Substitutions in a nanobody directed at an HxlR-type helix-turn-helix protein

This site on an HTH hxlR-type domain-containing protein from Actinomycetes posed a mixed chemical problem. A binder had to accommodate both a largely nonpolar loop with exposed backbone groups and a neighbouring surface where charged side chains lay among aromatic and aliphatic ones. All structures and binding outcomes described here were computed, and none was measured.

Target sequence: MKEPLAADMFAGCAHVTPPIRIGDKWTAKIIRCLEAGPRRFSELRVPLIGVTPKVLTETLRAMERDGLVTRTVHAEIPLRVEYELTALGRTLLEPMAACCAWTAAHLPDLLAARDLYEGAADQ

Starting nanobody: QVQLQESGGGLVQAGGSLRLSCAASGNTDSIIIMGWYRQAPGKERELVASILNTGTTYYADSVKGRFTISRDNAKNTVYLQMNSLKPEDTAVYYCAAQAVEDPEDADDDEALKTYWGQGTQVTVSS

Backbone model:
């Protein structure tokens, strides 16, 4: 007989909302883009296919608010604004790589299951 | 649209001082940064000094300690106070500004538009 779940199994984390959602559309990708060092806004847009300037701005500002990136403004003409991972932001590189690895290994199985489910639901 | 009008250039002896002015007109609230480039004959334009709308400044190494950039927000005017002038400061000085139409795009380096003044000659004689 398997052991019953304890009523307090989440007492240590019951009131903590995860600060970053796994699979967030842009945040995880931005963290990976910044692994090698600082990047400008336009450099980030290169691999972030389909991101709009508004969404990228909002995402970067949220990441800055959470202490994951530093925004540095170099008072030059042309103006140079760069984003860089903080020490805290760099701690997310390993979790994000694990999520990417899982996706690479298992996405075909996940999609096949979705197709089967949706085909059955049409019945 | 932003228009820039420089004034204050001229002929001055080495060791002297000049104050350049750059008055901005048009959509001046969209300006993020203003500054000064200079171009001597046979040389490329070089950035001399600049000032962000937040007040942060930049100076080229060749002018640090001698030039001061400042801004009068009420007049939408930027000044370059040039002290201890040297013959090698002789150039056409150009006011430059970068602006963005949508404030939400201020961090997007591809959304910035650059505006130039017509230039003012500064000649420093020995």

Numbering is sequential along each chain, not by an antibody scheme, and residues belong to the nanobody unless marked as the target's. Each trial modified, and was compared with, the incumbent, meaning the best design so far.

Trial 1. Ile32 to Trp in CDR1, with Asp108 to Val in CDR3, was predicted to diminish binding greatly. Ile32 had grazed target Leu79, while Asp108 had rested against target Phe41 and formed a salt bridge with target Arg45. The variant could not be placed reliably, and either the added bulk or the lost charge may have been responsible.

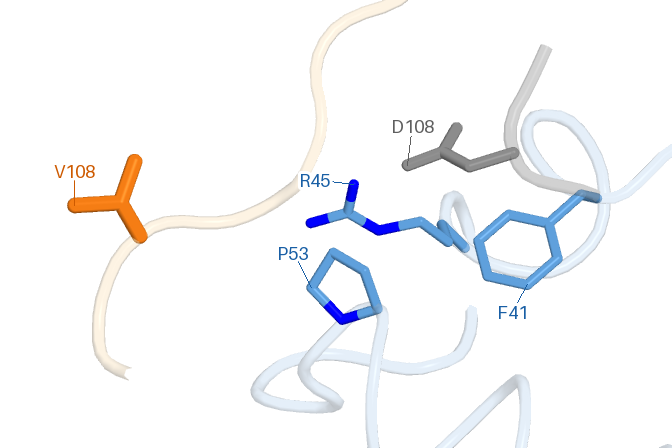
Asp108 (gray) to Val (orange), overlaid on the earlier pose, with target Phe41, Arg45 and Pro53 (blue). Only one of the repeated predictions is pictured each time, with dashes for its possible hydrogen bonds; the description keeps to bonds found in a majority of the models.

Trial 2. Asp107 to Tyr and Thr114 to Ile, both in CDR3, were favored by the calculation and carried forward. Asp107 had formed salt bridges with target Arg61 and Arg71. Tyrosine instead lay against those arginines and target Phe41, Thr57, Leu60 and Tyr83, hydrogen-bonding to target Glu64 and, through its backbone, to target Tyr83. Arginine's flat head and hydrocarbon stem can both support an aromatic ring. Ile114 reached target Pro78, where threonine had made no lasting contact, so both substitutions may have contributed.

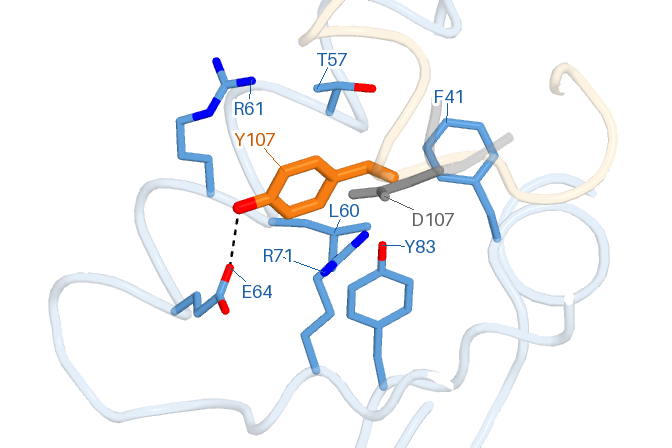
Asp107 to Tyr among target Phe41, Arg61, Glu64, Arg71 and Tyr83.

Trial 3. Gly35 to Ala in CDR1, with Ser50 to Thr in CDR2, was expected to reduce affinity sharply. Ala35 gained packing against target Ile77, while Thr50 lost it but kept the hydrogen bond to the backbone of target Ala75. Leu47, Tyr58 and Ala96 all lost contacts with the same loop, suggesting that even small additions disturbed its seating.

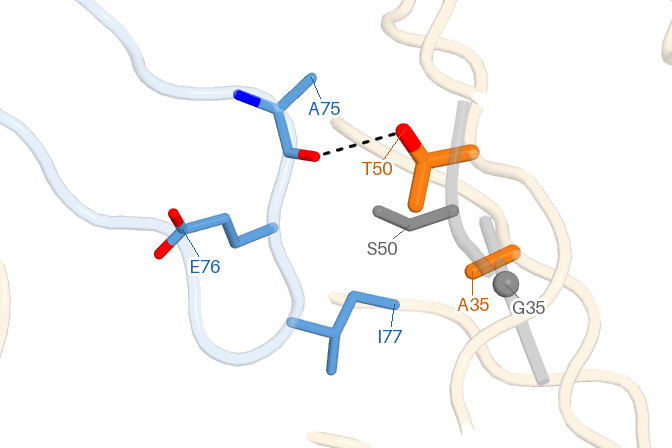
Ser50 to Thr and Gly35 to Ala beside target Ala75, Glu76 and Ile77.

Trial 4. Ala96 to Trp and Tyr107 to Asn, in CDR3, were strongly disfavored, and no dependable complex emerged. Tryptophan may not have fitted where alanine met target Ile77, and asparagine was probably too small to cover the surface occupied by tyrosine.

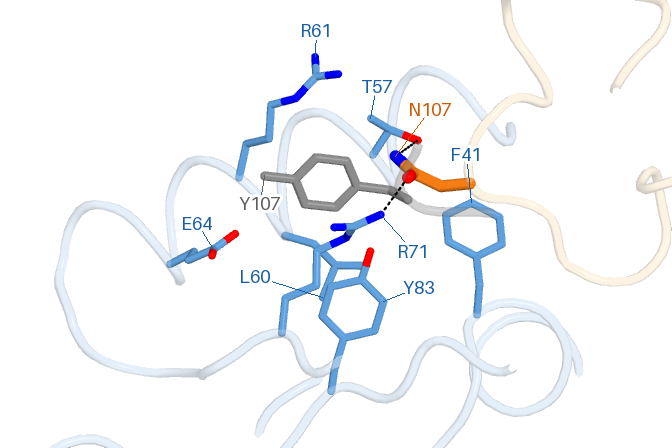
Tyr107 to Asn with target Phe41, Leu60, Arg61, Glu64 and Tyr83.

Trial 5. Glu110 to Leu in CDR3 was predicted to diminish binding. Glutamate had made a salt bridge with target Arg40 and a hydrogen bond with target Ser42, whereas leucine merely touched the serine. Nonpolar contact was apparently a poor replacement at this polar patch.

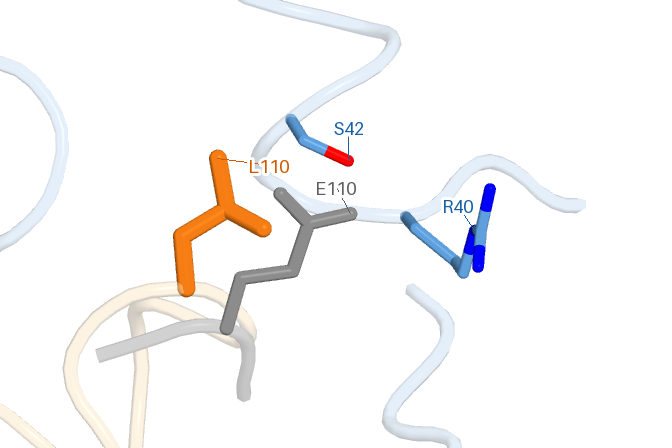
Glu110 to Leu near target Arg40 and Ser42.

Trial 6. Combining Ser50 to Met with Pro103 to Ile in CDR3 greatly reduced the expected affinity and left the binding geometry uncertain. Serine had fitted against target Ile77 while bonding to the loop backbone, a role unsuited to a longer side chain without a hydroxyl. Pro103 had only brushed target Arg61, although its rigidity may have shaped CDR3.

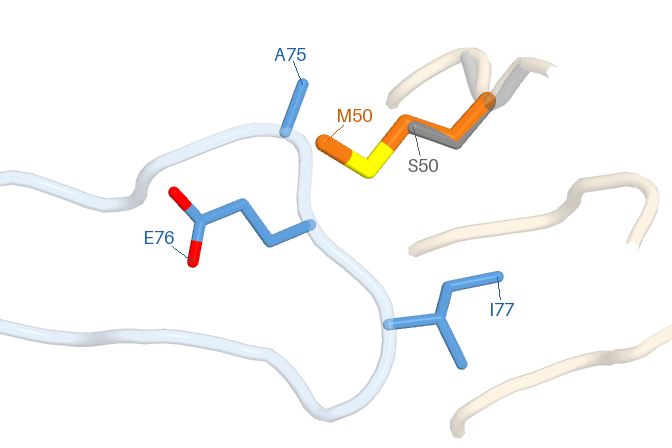
Ser50 to Met, overlaid on the earlier pose, with target Ala75, Glu76 and Ile77.

Trial 7. Reverting Tyr107 to Asp was strongly disfavored by the calculation. The salt bridges with target Arg61 and Arg71 returned, as did that between Asp108 and target Arg45. However, packing against target Thr57 and Leu60 and the hydrogen bond to target Glu64 disappeared. Because Ile114 remained, this trial isolated the value of tyrosine, whose broad packing and hydrogen bonding appeared to outweigh charge pairing.

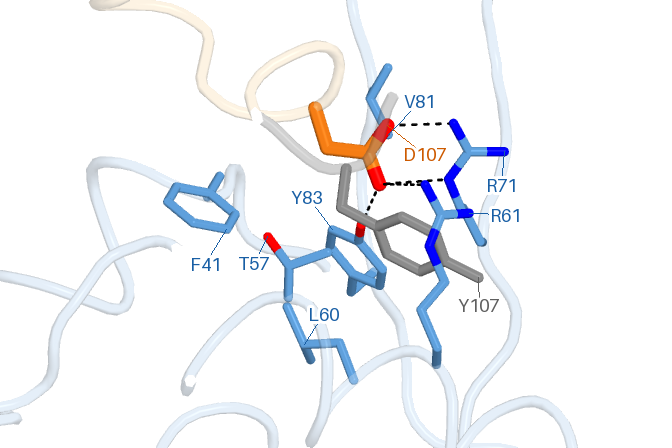
Tyr107 to Asp among target Phe41, Arg61, Arg71 and Tyr83.

Trial 8. Asp105 to Leu in CDR3 was predicted to boost binding and entered the incumbent. Aspartate had lacked a steady partner, and leucine only skimmed target Pro53, while neighbouring Glu104 gained contact with target Lys54. These modest changes did not fully explain the result, though removing a charge from a very acidic loop may have helped.

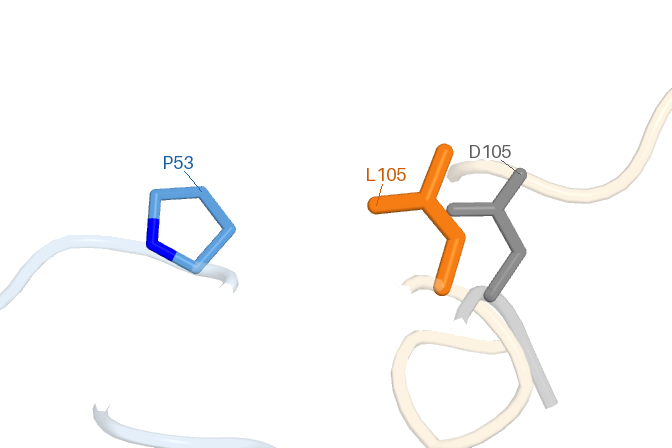
Asp105 to Leu beside target Pro53.

Trial 9. Leu52 to Val in CDR2, with Asp108 to Leu, was expected to reduce affinity substantially. The shorter Val52 kept target Ala75 but no longer reached target Val73, and Ile33 and Leu47 also lost loop contacts. Leu108 retained target Phe41 and added target Pro53. A looser hold on the loop was a plausible cause, but could not be separated from the lost charge.

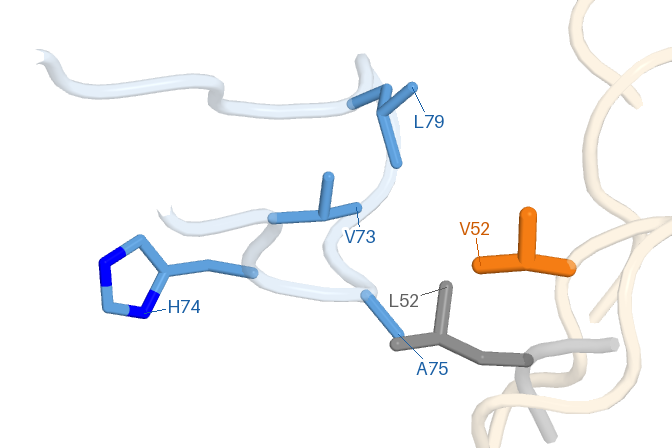
Leu52 to Val with target Val73, His74, Ala75 and Leu79.

Trial 10. For Leu52 to Phe with Leu105 to Phe, predicted binding was much diminished. Phe105 settled against target Pro53, but Phe52 lost target Ala75 and scarcely met target Val73. Ile32 and Asp109 also parted from target Leu79. The rigid ring at position 52 may have matched the loop less well than leucine.

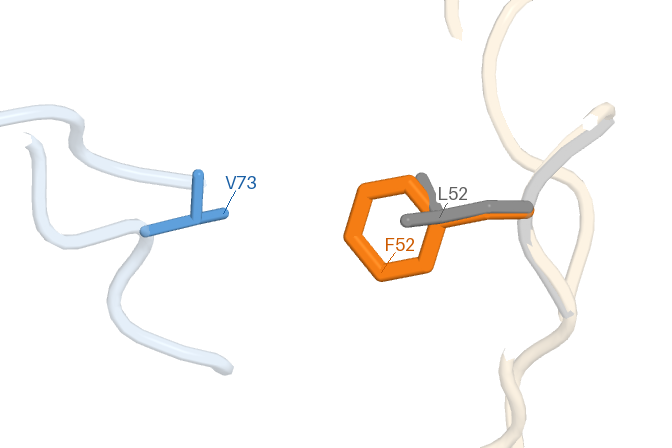
Leu52 to Phe near target Val73, with the earlier binder overlaid on the new pose.

Trial 11. Ile33 to Lys in CDR1, with Leu52 to Met, was heavily disfavored, and the model gave no trustworthy arrangement. Ile33 had spanned target Ala75, Glu76, Ile77 and Leu79. Despite the nearby glutamate, lysine would probably have put a charge into mostly nonpolar packing. The effect of methionine remained unresolved.

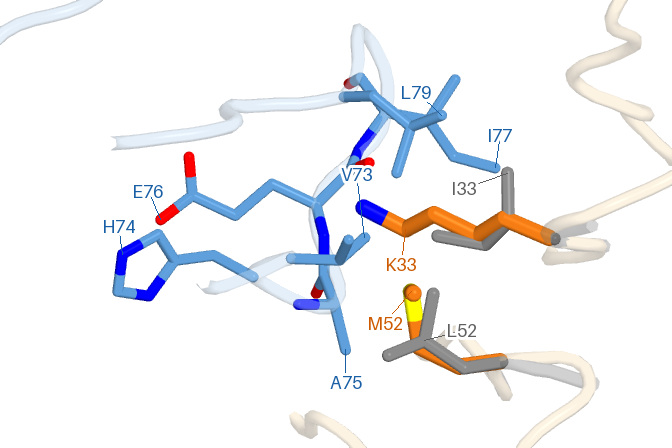
Ile33 to Lys and Leu52 to Met, overlaid on the earlier pose, with target Val73 through Ile77 and Leu79.

Trial 12. Gln98 to Ile in CDR3 was, by itself, predicted to diminish binding severely. Glutamine had lain along target Pro78 and Leu79 and hydrogen-bonded to the latter's backbone. No reliable pose was found with isoleucine, whose branched, nonpolar side chain could not supply that bond, suggesting that the amide helped anchor the loop.

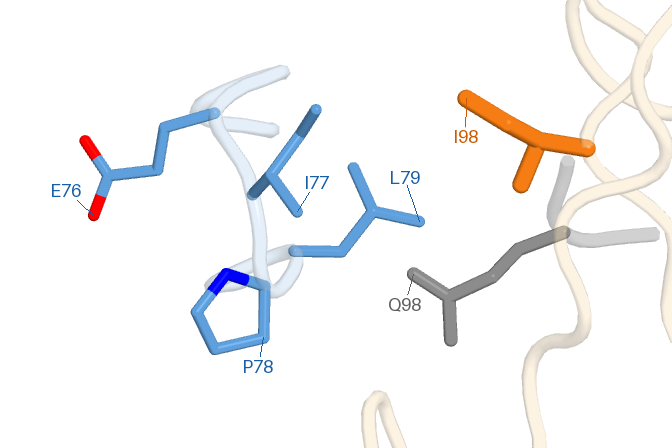
Gln98 to Ile beside target Glu76, Ile77, Pro78 and Leu79.

Trial 13. Gln98 to Ile, now paired with Glu110 to Asp, again reduced the expected affinity greatly and gave no credible complex. Aspartate preserved the charge that had paired with target Arg40, with less reach. Since Ile98 alone had behaved similarly, little could be inferred about Asp110.

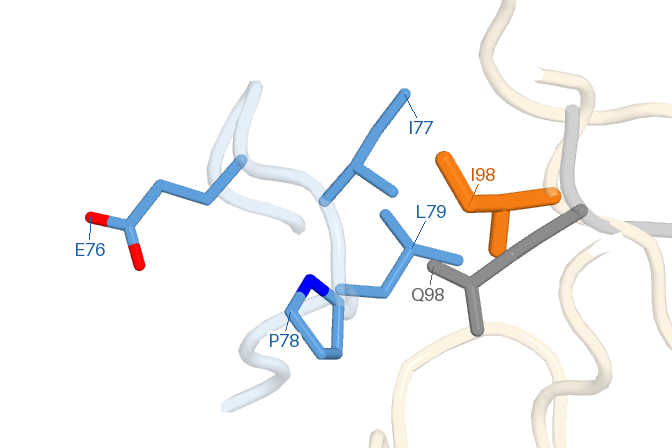
Gln98 to Ile, overlaid on the earlier pose, with target Glu76 through Leu79.

Trial 14. Ile33 to Val and Tyr107 to Leu were strongly disfavored together. Valine lost target Ala75 and Glu76. Leucine kept part of the tyrosine's packing but lost target Leu60 and the hydrogen bond to target Glu64. Nonpolar character alone seemed insufficient at one or both positions.

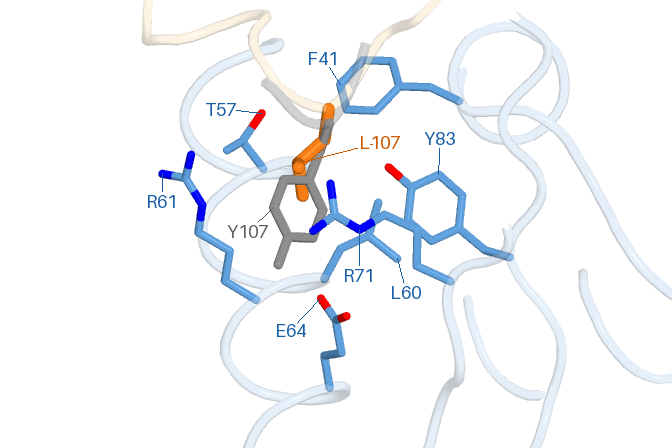
Tyr107 to Leu among target Phe41, Thr57, Leu60, Arg61 and Glu64.

Trial 15. Glu104 to Asn with Leu112 to Tyr, both in CDR3, was expected to enhance affinity, and the variant became the incumbent. Asn104 preserved the contact with target Lys54 and its own backbone's hydrogen bond to target Thr57. Tyr112 rested against target Leu79, which leucine had hardly reached. Leu47 and Gln98 gained contact with target Ile77 as Ser50 lost it, and Leu52 reached target His74. Fuller enclosure of the loop may have explained the gain, although neither substitution was tested alone.

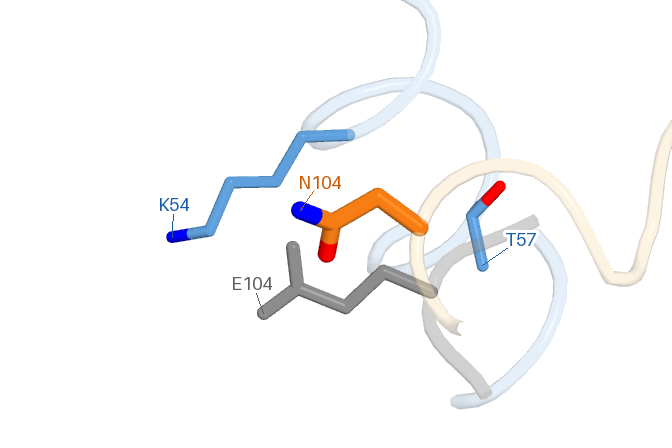
Glu104 to Asn near target Lys54 and Thr57.

Trial 16. Asn104 to Asp with Asp109 to Met, in CDR3, was predicted to diminish binding greatly. Asp104 gained a salt bridge with target Lys54. Met109 still touched target Leu79 and Val81, but gave up aspartate's salt bridge with target Arg40, contact with target Arg80 and hydrogen bond to the backbone of target Val81. Those losses plausibly outweighed the new charge pair.

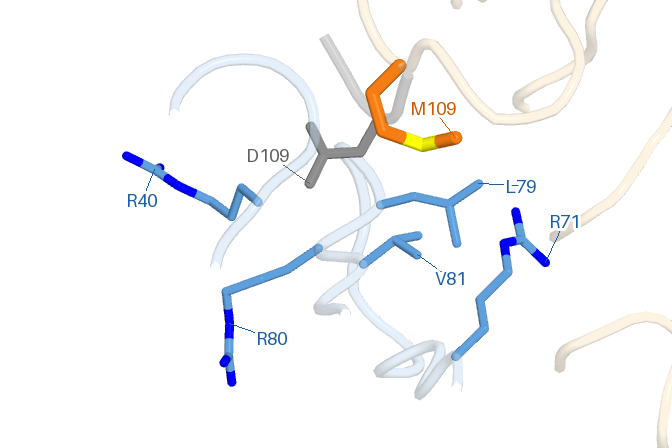
Asp109 to Met with target Arg40, Leu79, Arg80 and Val81.

The best design overall was that of trial 15, which the calculation favored far above the start. It carried Glu104 to Asn, Asp105 to Leu, Asp107 to Tyr, Leu112 to Tyr and Thr114 to Ile, and its interface was predicted with confidence.

Final nanobody: QVQLQESGGGLVQAGGSLRLSCAASGNTDSIIIMGWYRQAPGKERELVASILNTGTTYYADSVKGRFTISRDNAKNTVYLQMNSLKPEDTAVYYCAAQAVEDPNLAYDDEAYKIYWGQGTQVTVSS

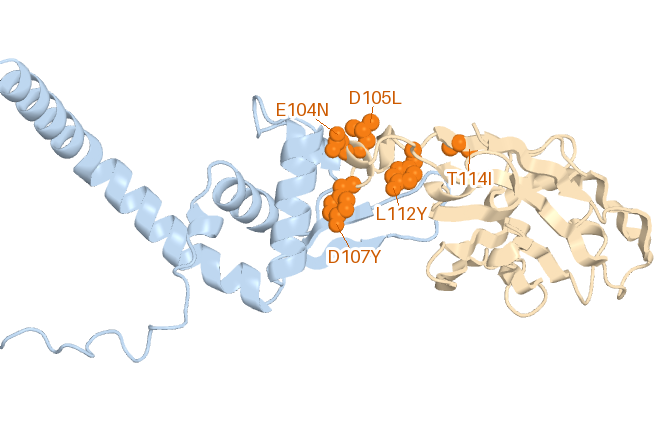
The final complex, with the target pale blue, the binder pale orange and side chains differing from the start as orange spheres.

The predictions favored a binder that enclosed the target loop around its Ile77 and Leu79 with Ile33, Leu52, Tyr112 and Ile114, while Tyr37, Ser50 and Gln98 hydrogen-bonded to the loop backbone. On the adjoining surface they preferred tyrosine at 107, despite the nearby arginines, and leucine over an unpartnered acid at 105. They also favored keeping Asp109 and Glu110 opposite target Arg40. Single substitutions supported the preferences at 98, 105, 107 and 110, while the others rested on contacts or paired changes. With that caution, the predictions argued against enlarging positions 35, 50 or 96, reshaping the aliphatic side chains at 33 and 52, or placing nonpolar residues at 98 and 108 through 110.